# Changing a nanobody against the acetolactate synthase small subunit

The target is the acetolactate synthase small subunit from Streptococcus ruminantium.

Target sequence: MRRTLTATLRNAPGVLNRFTGVLSRRQINIESLCVGLTEVEDLAQVTVIVDMASYDEVKQVMKQFDRLIDVVCICDSTDQSYFE

Starting nanobody (VHH) sequence: EVQLLESGGGEVQPGGSLRLSCAASGFTLSTYAMSWYRQAPGKQREWVSTIKSSGNTVYAESVKGRFTISRDNAKNTLYLQMSSLRAEDTAVYYCAKWDVGYSEELGGPVLYGYWGQGTLVTVKP

A model of the two together, with the target as the first chain:
Amino acid sequence: MRRTLTATLRNAPGVLNRFTGVLSRRQINIESLCVGLTEVEDLAQVTVIVDMASYDEVKQVMKQFDRLIDVVCICDSTDQSYFE
Amino acid sequence: EVQLLESGGGEVQPGGSLRLSCAASGFTLSTYAMSWYRQAPGKQREWVSTIKSSGNTVYAESVKGRFTISRDNAKNTLYLQMSSLRAEDTAVYYCAKWDVGYSEELGGPVLYGYWGQGTLVTVKP
């Protein structure tokens, strides 16, 4: 099932590699990944679209991300409505 | 309506302590990641600390060991305990609620901070 994860990461060497490593070690396919600058020094915005096998996997991945010092904030934004 | 009201700023001598408060209304604070940011004159806004909905905390390297983020869910209030203050900590401090928005530059959803009005902290030289 397709999930859109939005995160704010520390903008430091190795952070993005460790972030995507959580997904690759679980053999989760990344359909798209966008990284951008923020108005805030030393933070980066990341939006990733992933294909996950179950809701249990989503919960496990989100818990793992929540524990990482490099992940400032993360949200499963798949069902989030927003307007430009 | 979401509102964030920061307070507790003031003047302090180097090495001193302050506790900032952010009273939240219009949402349940504990269900969101909440952050403190600061902006010194002429500088970009800088991330200070985040408390996640789980209660896990993260800190910018410049404040680690000196600042503590916390919350009181019964009062729907976020705190920043600052100690060992230095002149470089002088800034307007902002409370932020993380929300999902749209980024035209990235072409999709992003997390962004919904900001309060800020409270000034001045550490005397």

The site spans the target's strands and nearby loops and helices. The binder's CDR3 loop lies across target strand residues including Thr6, Thr8, Gln45, Thr47 and Cys73. Its CDR2 loop meets the target from Asp66 to Val72, and its framework touches target Val40, Glu41 and Leu43.

Numbering is sequential along each chain and follows no antibody scheme. All structures and binding effects here are computed predictions, with nothing measured in a laboratory.

## Candidate 1: G101A

Q: Binder Gly101 in CDR3 just grazes target Tyr82. What does adding a methyl group do?

A: Predicted binding is essentially unchanged, and the starting design stays. Ala101 brushes target Tyr82 and Phe83, while binder Tyr114 gains contact with Phe83. These additions may be too peripheral to matter.

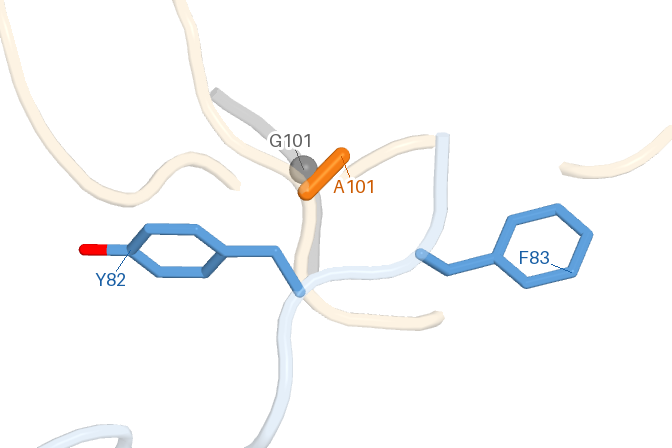
G101A beside target Tyr82 and Phe83, with the old side chain gray, the new one orange and target residues blue. In every panel, a dashed line is a polar contact in that particular model; a bond that most other predictions lack is treated as absent in the text.

## Candidate 2: N56T/D99Y

Q: Binder Asn56 in CDR2 hydrogen-bonds to target Asp66, while Asp99 in CDR3 has no lasting target contact. How do threonine and tyrosine compare?

A: The pair performs about like the start in silico and is set aside. Thr56 keeps the bond to Asp66, suggesting that a hydroxyl can stand in for the amide. Tyr99 finds no steady partner.

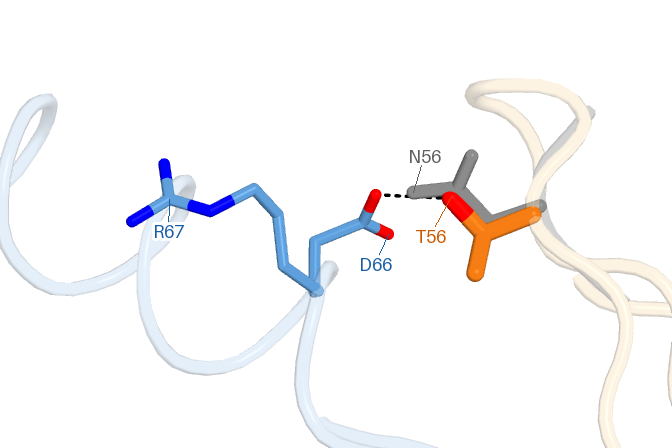
N56T beside target Asp66 and Arg67.

## Candidate 3: P109E

Q: Binder Pro109 in CDR3 rests against target Thr6 and Thr47, with a backbone hydrogen bond to the latter. What happens with a flexible, charged glutamate?

A: Predicted affinity holds about level, so proline stays. Glu109 keeps the backbone bond and adds a hydrogen bond to target Ser77, and other binder residues reach target Phe83 and Glu84. These gains may offset the lost ring packing.

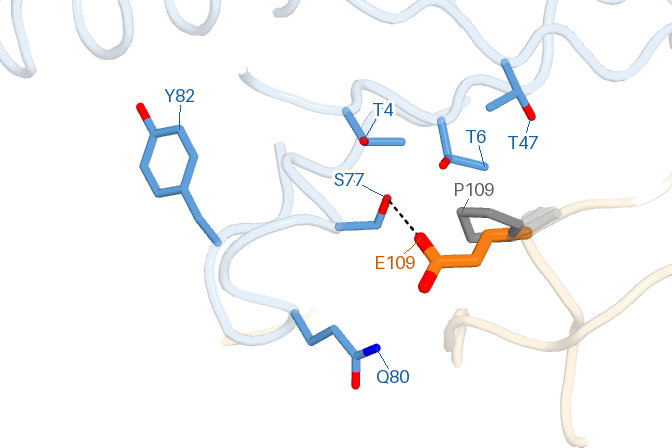
P109E among target Thr4, Thr6, Thr47 and Ser77.

## Candidate 4: K52Y

Q: Binder Lys52 in CDR2 hydrogen-bonds to the backbone of target Asp66, Leu68 and Val71. How does tyrosine fare here?

A: Predicted binding is greatly reduced, and the change is dropped. The complex cannot be modelled reliably. Lysine's ammonium group can donate to several backbone carbonyls at once, an arrangement that a bulky ring with one hydroxyl probably cannot reproduce.

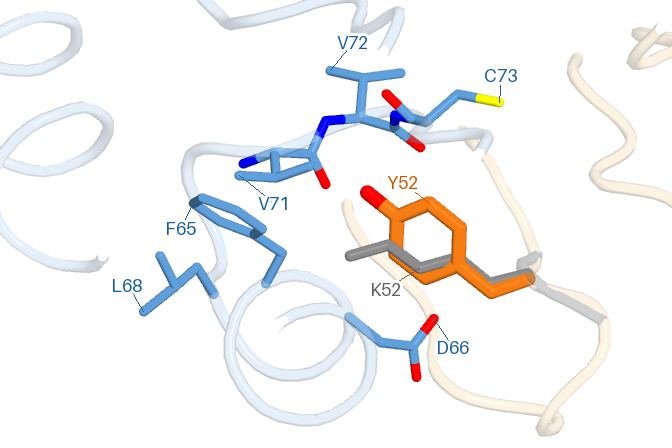
K52Y laid onto the earlier design's pose, near target Asp66, Leu68 and Val71.

## Candidate 5: S53E/L106W

Q: Binder Ser53 in CDR2 has no steady target contact, and Leu106 in CDR3 touches target Gly36. What follows from glutamate and tryptophan?

A: Predicted affinity increases, making this the best design so far. Trp106 spreads over target Cys34, Val35, Gly36, Gln45 and Thr47 and hydrogen-bonds to Thr47, while Glu53 has no regular partner. A broad indole plausibly suits the open surface around a glycine, though this candidate cannot separate the two changes.

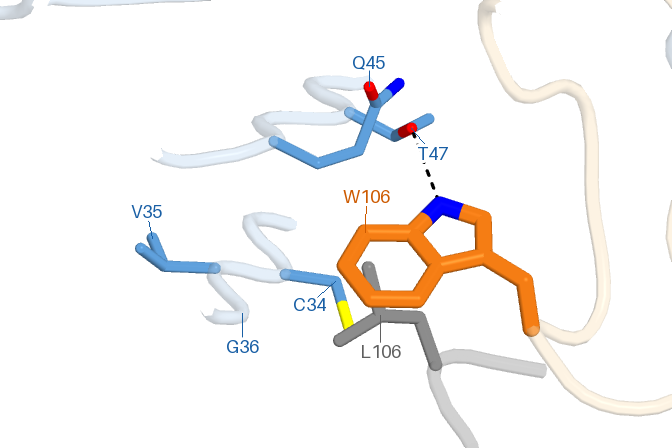
L106W beside target Cys34, Val35, Gly36, Gln45 and Thr47.

## Candidate 6: N56D

Q: Binder Asn56 hydrogen-bonds to target Asp66. What if its amide becomes a carboxylate of similar shape?

A: The candidate underperforms the best design so far in silico, and asparagine stays. The hydrogen bond gives way to neighbouring negative charges, which probably repel. Binder Glu46 also ends up near the like charge of target Asp42.

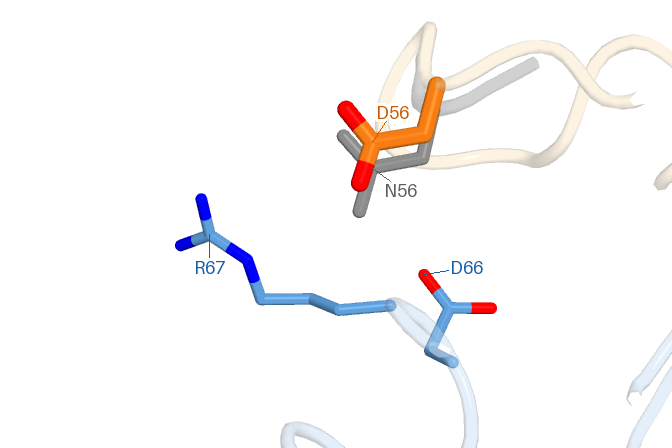
N56D beside target Asp66 and Arg67.

## Candidate 7: V58I

Q: Binder Val58 in CDR2 lies against target Ile69. Does an extra carbon matter?

A: Predicted binding is about the same, so valine remains. Ile58 reaches target Val72 as well as Ile69, while binder Pro109 loses contact with target Ser81. This nonpolar patch seems to accommodate the extra bulk without rewarding it.

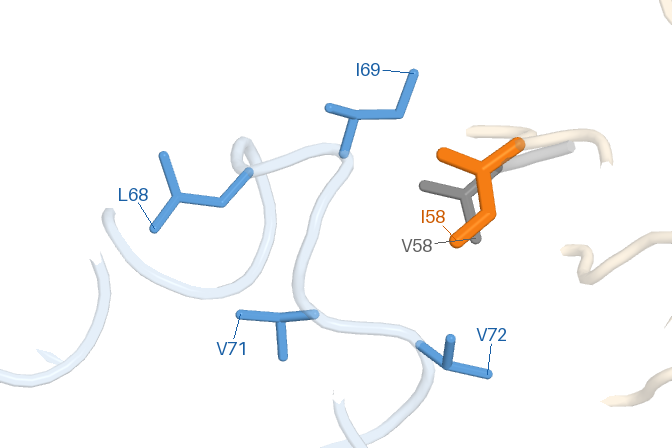
V58I near target Leu68, Ile69, Val71 and Val72.

## Candidate 8: W106Q

Q: Binder Trp106 covers target Cys34 through Gly36, Gln45 and Thr47, and hydrogen-bonds to Thr47. How does glutamine, a hydrogen-bond donor without a ring, compare?

A: Predicted affinity decreases, and tryptophan is kept. Gln106 touches only Cys34. Because binder Glu53 is present in both designs, this comparison shows that position 106 matters in itself, probably through the surface the indole covers.

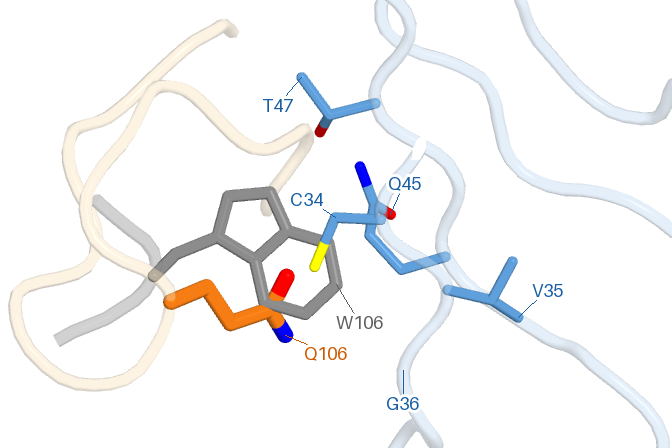
W106Q beside target Cys34, Val35, Gly36, Gln45 and Thr47.

## Candidate 9: T50L

Q: Binder Thr50 in CDR2 sits against target Val72. What does the larger, more hydrophobic leucine do?

A: Predicted affinity decreases sharply, so threonine stays. No trustworthy bound arrangement emerges, leaving no contacts to explain the result. Leucine may crowd a tight spot, since binder Trp47 also rests on target Val72.

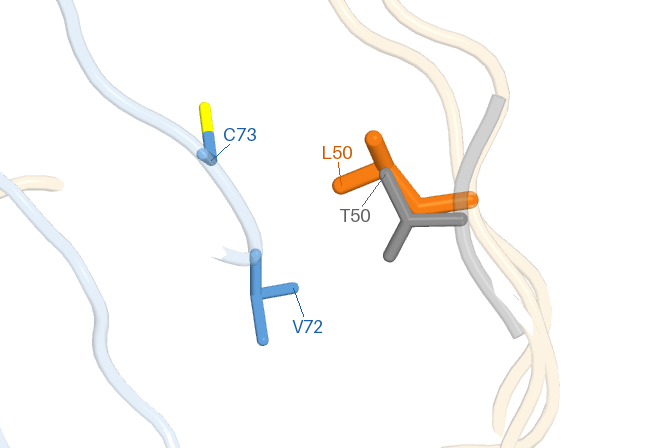
T50L near target Val72 and Cys73.

## Candidate 10: V110L

Q: Binder Val110 in CDR3 contacts target Gln45. What comes of lengthening it to leucine?

A: The candidate roughly ties the best design so far in silico and is not kept. Leu110 still meets only Gln45, so the added length apparently finds nothing new. Elsewhere, binder Ala33 loses target Cys73, and binder Pro109 loses target Ser81.

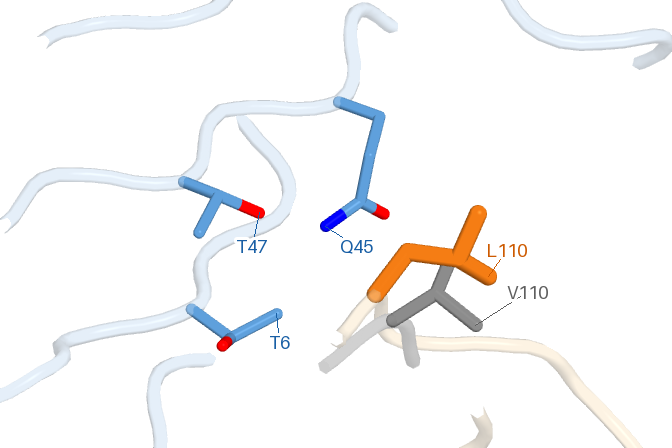
V110L near target Thr6, Gln45 and Thr47.

## Candidate 11: K52V/P109H

Q: Binder Lys52 bonds to the backbone of target Asp66, Leu68 and Val71. Binder Pro109 now touches target Thr4, Ser77, Gln80 and Ser81, and its backbone bonds to target Thr47. What happens with valine and histidine?

A: Predicted binding is severely reduced, and neither change is kept. The binder's placement becomes uncertain. Valine cannot supply lysine's side-chain hydrogen bonds, a plausible cause given K52Y, but histidine may contribute too.

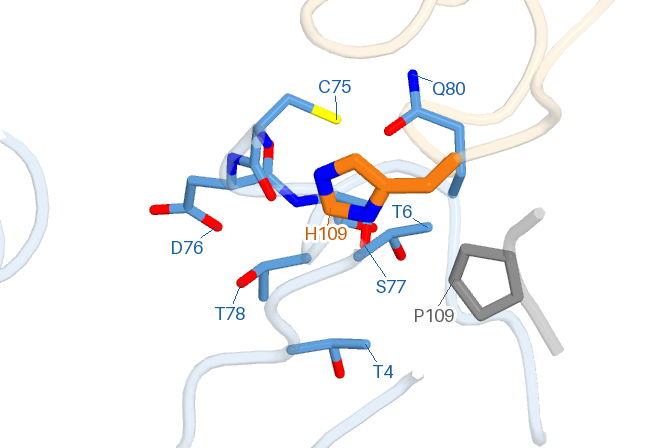
P109H laid onto the earlier design's pose, near target Thr4, Thr6, Ser77 and Gln80.

## Candidate 12: V58T/W106L

Q: Binder Val58 touches target Ile69, and binder Trp106 covers the strands around target Gly36. What is the effect of a polar threonine at 58 with a return to leucine at 106?

A: This pair underperforms in silico and is discarded. Thr58 hydrogen-bonds to the backbone of Ile69, but Leu106 holds no steady target contact. Losing the indole's coverage is a likely cause, as with W106Q, although the effect of V58T is not isolated.

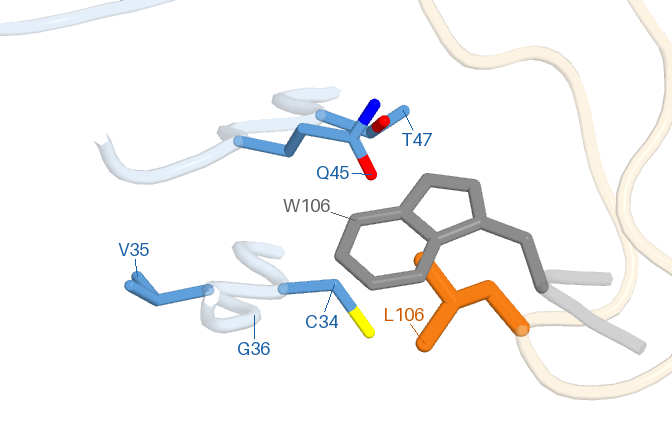
W106L beside target Cys34, Val35, Gly36, Gln45 and Thr47.

## Candidate 13: L111N

Q: Binder Leu111 in CDR3 lies against target Thr6, Ala7, Cys73 and Cys75. How does a polar asparagine of similar size fare?

A: Predicted binding is improved, and this becomes the best design so far. Asn111 hydrogen-bonds to target Thr6 and Thr8, and through its backbone to target Gln45. Binder Trp98 also regains contact with target Thr8. The amide likely suits this threonine-rich surface because it pairs with hydroxyls that leucine can only cover.

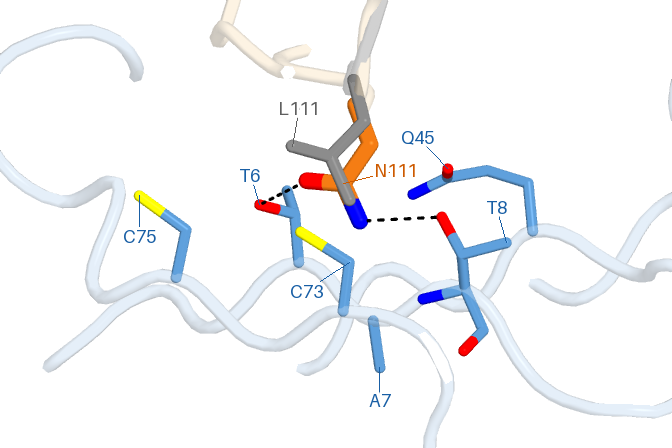
L111N among target Thr6, Ala7, Thr8, Gln45, Cys73 and Cys75.

## Candidate 14: P109Q

Q: Binder Pro109 now contacts target Thr4, Thr6, Thr47, Ser77 and Gln80, with its backbone bonded to Thr47. What does glutamine do here?

A: Predicted affinity decreases, so proline remains. Gln109 keeps the backbone bond and hydrogen-bonds to Ser77, but the ring's packing is gone. Glutamate makes the same bonds without penalty in the starting design, so proline may matter more now that its contacts are broader, though the contacts alone do not settle this.

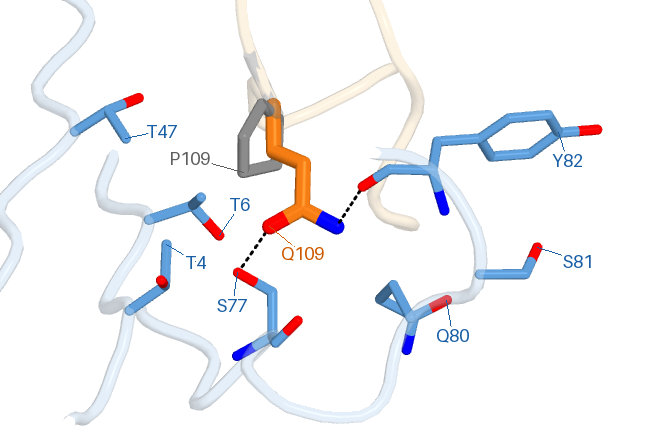
P109Q among target Thr4, Thr6, Thr47, Ser77 and Gln80.

## Candidate 15: S54E/W106Y

Q: Binder Ser54 in CDR2 hydrogen-bonds to target Asp66, while binder Trp106 lies over the patch around target Gly36. How do glutamate and tyrosine perform?

A: They underperform by a wide margin in silico and are dropped. There is no dependable model of the complex. Glu54 would replace a hydrogen-bond donor with a negative charge near Asp66, and tyrosine offers a smaller ring. Either or both could be responsible.

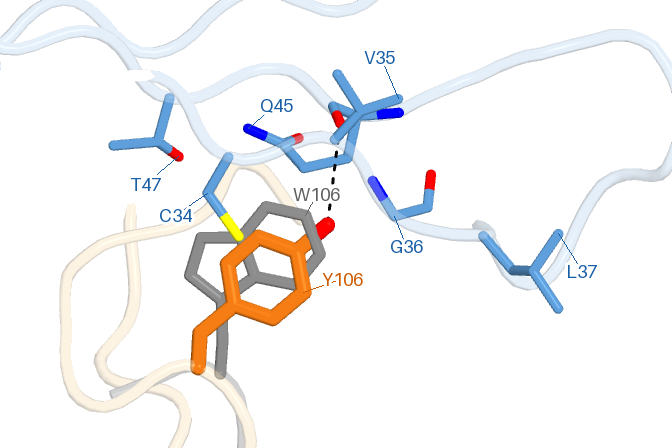
W106Y near target Cys34, Val35, Gly36, Leu37, Gln45 and Thr47.

## Candidate 16: W98H/Y102H

Q: In CDR3, binder Trp98 rests on target Thr8 and Cys73, and binder Tyr102 skims target Gln80. What if both become histidine?

A: Predicted binding is strongly reduced, so both original residues stay. His98 retains only Cys73, and His102 has no lasting contact. The binder shifts, with its Trp106 losing target Val35 and Gly36. The large ring at 98 may help seat CDR3, but the paired change leaves that uncertain.

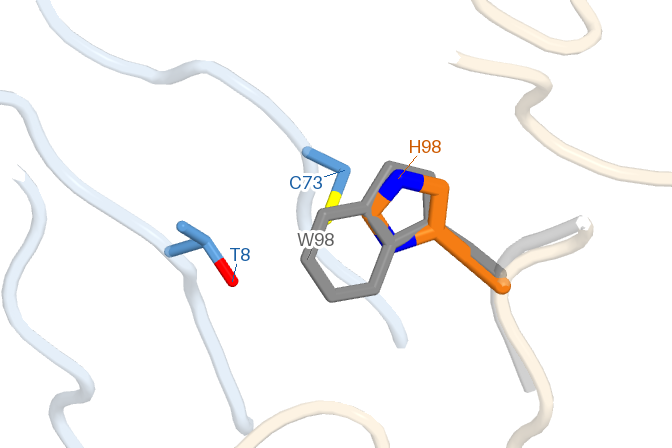
W98H beside target Thr8 and Cys73.

## Candidate 17: G113Q

Q: Binder Gly113 in CDR3 makes no steady contact with the target. What happens when it becomes glutamine?

A: The candidate outperforms the best design so far in silico and takes its place. Gln113 has no steady target contact either. Binder Asn111 gains packing against target Gln45, while framework Gln44 and Arg45 lose hydrogen bonds to target Glu39 and Glu41. These contacts do not explain the gain; replacing a flexible glycine may steady the loop.

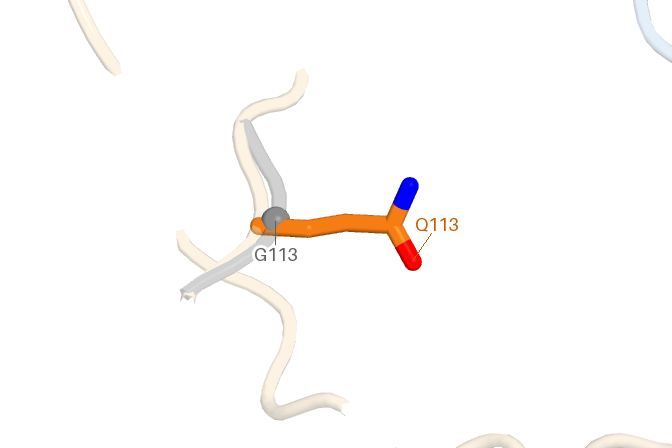
G113Q, with no target residue close enough to be drawn.

## Candidate 18: V110W

Q: Binder Val110 touches target Gln45. What does a much larger tryptophan do in its place?

A: Predicted affinity decreases, and valine is retained. Trp110 reaches target Cys34, Gly36, Gln45 and Thr47, but binder Trp106 loses target Val35, Gln45 and Thr47. The two indoles appear to compete for one patch, which the smaller valine and leucine leave free.

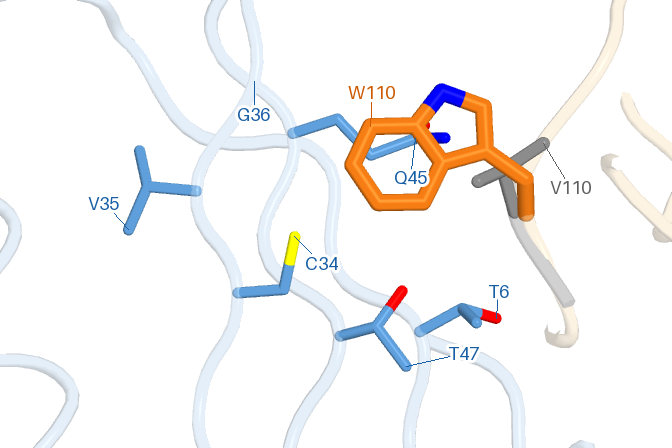
V110W near target Thr6, Cys34, Val35, Gly36, Gln45 and Thr47.

## Candidate 19: A33K/K52F

Q: Binder Ala33 in CDR1 lightly brushes target Cys73, and binder Lys52 bonds to the backbone of target Asp66, Leu68 and Val71. What results from lysine at 33 and phenylalanine at 52?

A: Predicted affinity decreases steeply, and the pair is rejected. The binder cannot be placed with confidence. Phenylalanine's ring cannot replace lysine's hydrogen bonds, which fits the other losses involving position 52, although crowding by Lys33 is also possible.

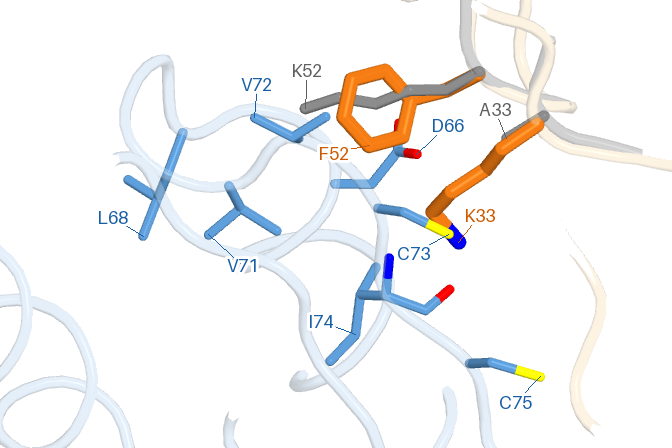
A33K/K52F laid onto the earlier design's pose, near target Asp66, Leu68, Val71 and Cys73.

## The final design: S53E/L106W/L111N/G113Q

Candidate 17 is the best overall and far outperforms the starting design in silico. Its interface is predicted with moderate confidence.

Final sequence: EVQLLESGGGEVQPGGSLRLSCAASGFTLSTYAMSWYRQAPGKQREWVSTIKESGNTVYAESVKGRFTISRDNAKNTLYLQMSSLRAEDTAVYYCAKWDVGYSEEWGGPVNYQYWGQGTLVTVKP

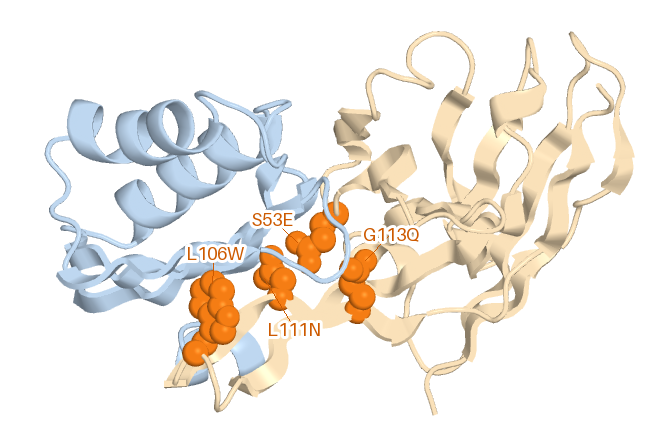
The whole final complex, with the target pale blue, the binder pale orange and the side chains that differ from the start as orange spheres.

## What this target wants from a binder

Around target Asp66, the predictions favor hydrogen-bond donors in CDR2: Lys52 for the backbone carbonyls, and small neutral polar residues at 54 and 56 for the carboxylate. Beside them, compact binder Thr50 and Val58 meet target Val72 and Ile69, with isoleucine tolerated at 58. Framework Tyr37 and Trp47 cover target Leu43 and its surroundings, and binder Glu61 forms a salt bridge with target Arg10.

Across the strands, the predictions favor a mix of broad rings and polar groups in CDR3. Binder Trp106 covers the patch around target Gly36, binder Trp98 meets target Thr8 and Cys73, and binder Asn111 bonds to target Thr6 and Thr8. Proline suits binder position 109, and a modest aliphatic side chain suits 110. Glutamine is preferred to glycine at 113, apparently indirectly, while Glu53 has no demonstrated benefit of its own.

The predictions argue against replacing binder Lys52, placing a negative charge beside target Asp66, putting leucine at binder position 50, or shrinking or crowding Trp106. Shrinking Trp98 is also suspect, though it is tested only in a pair. A new contact is best judged together with the contacts it displaces.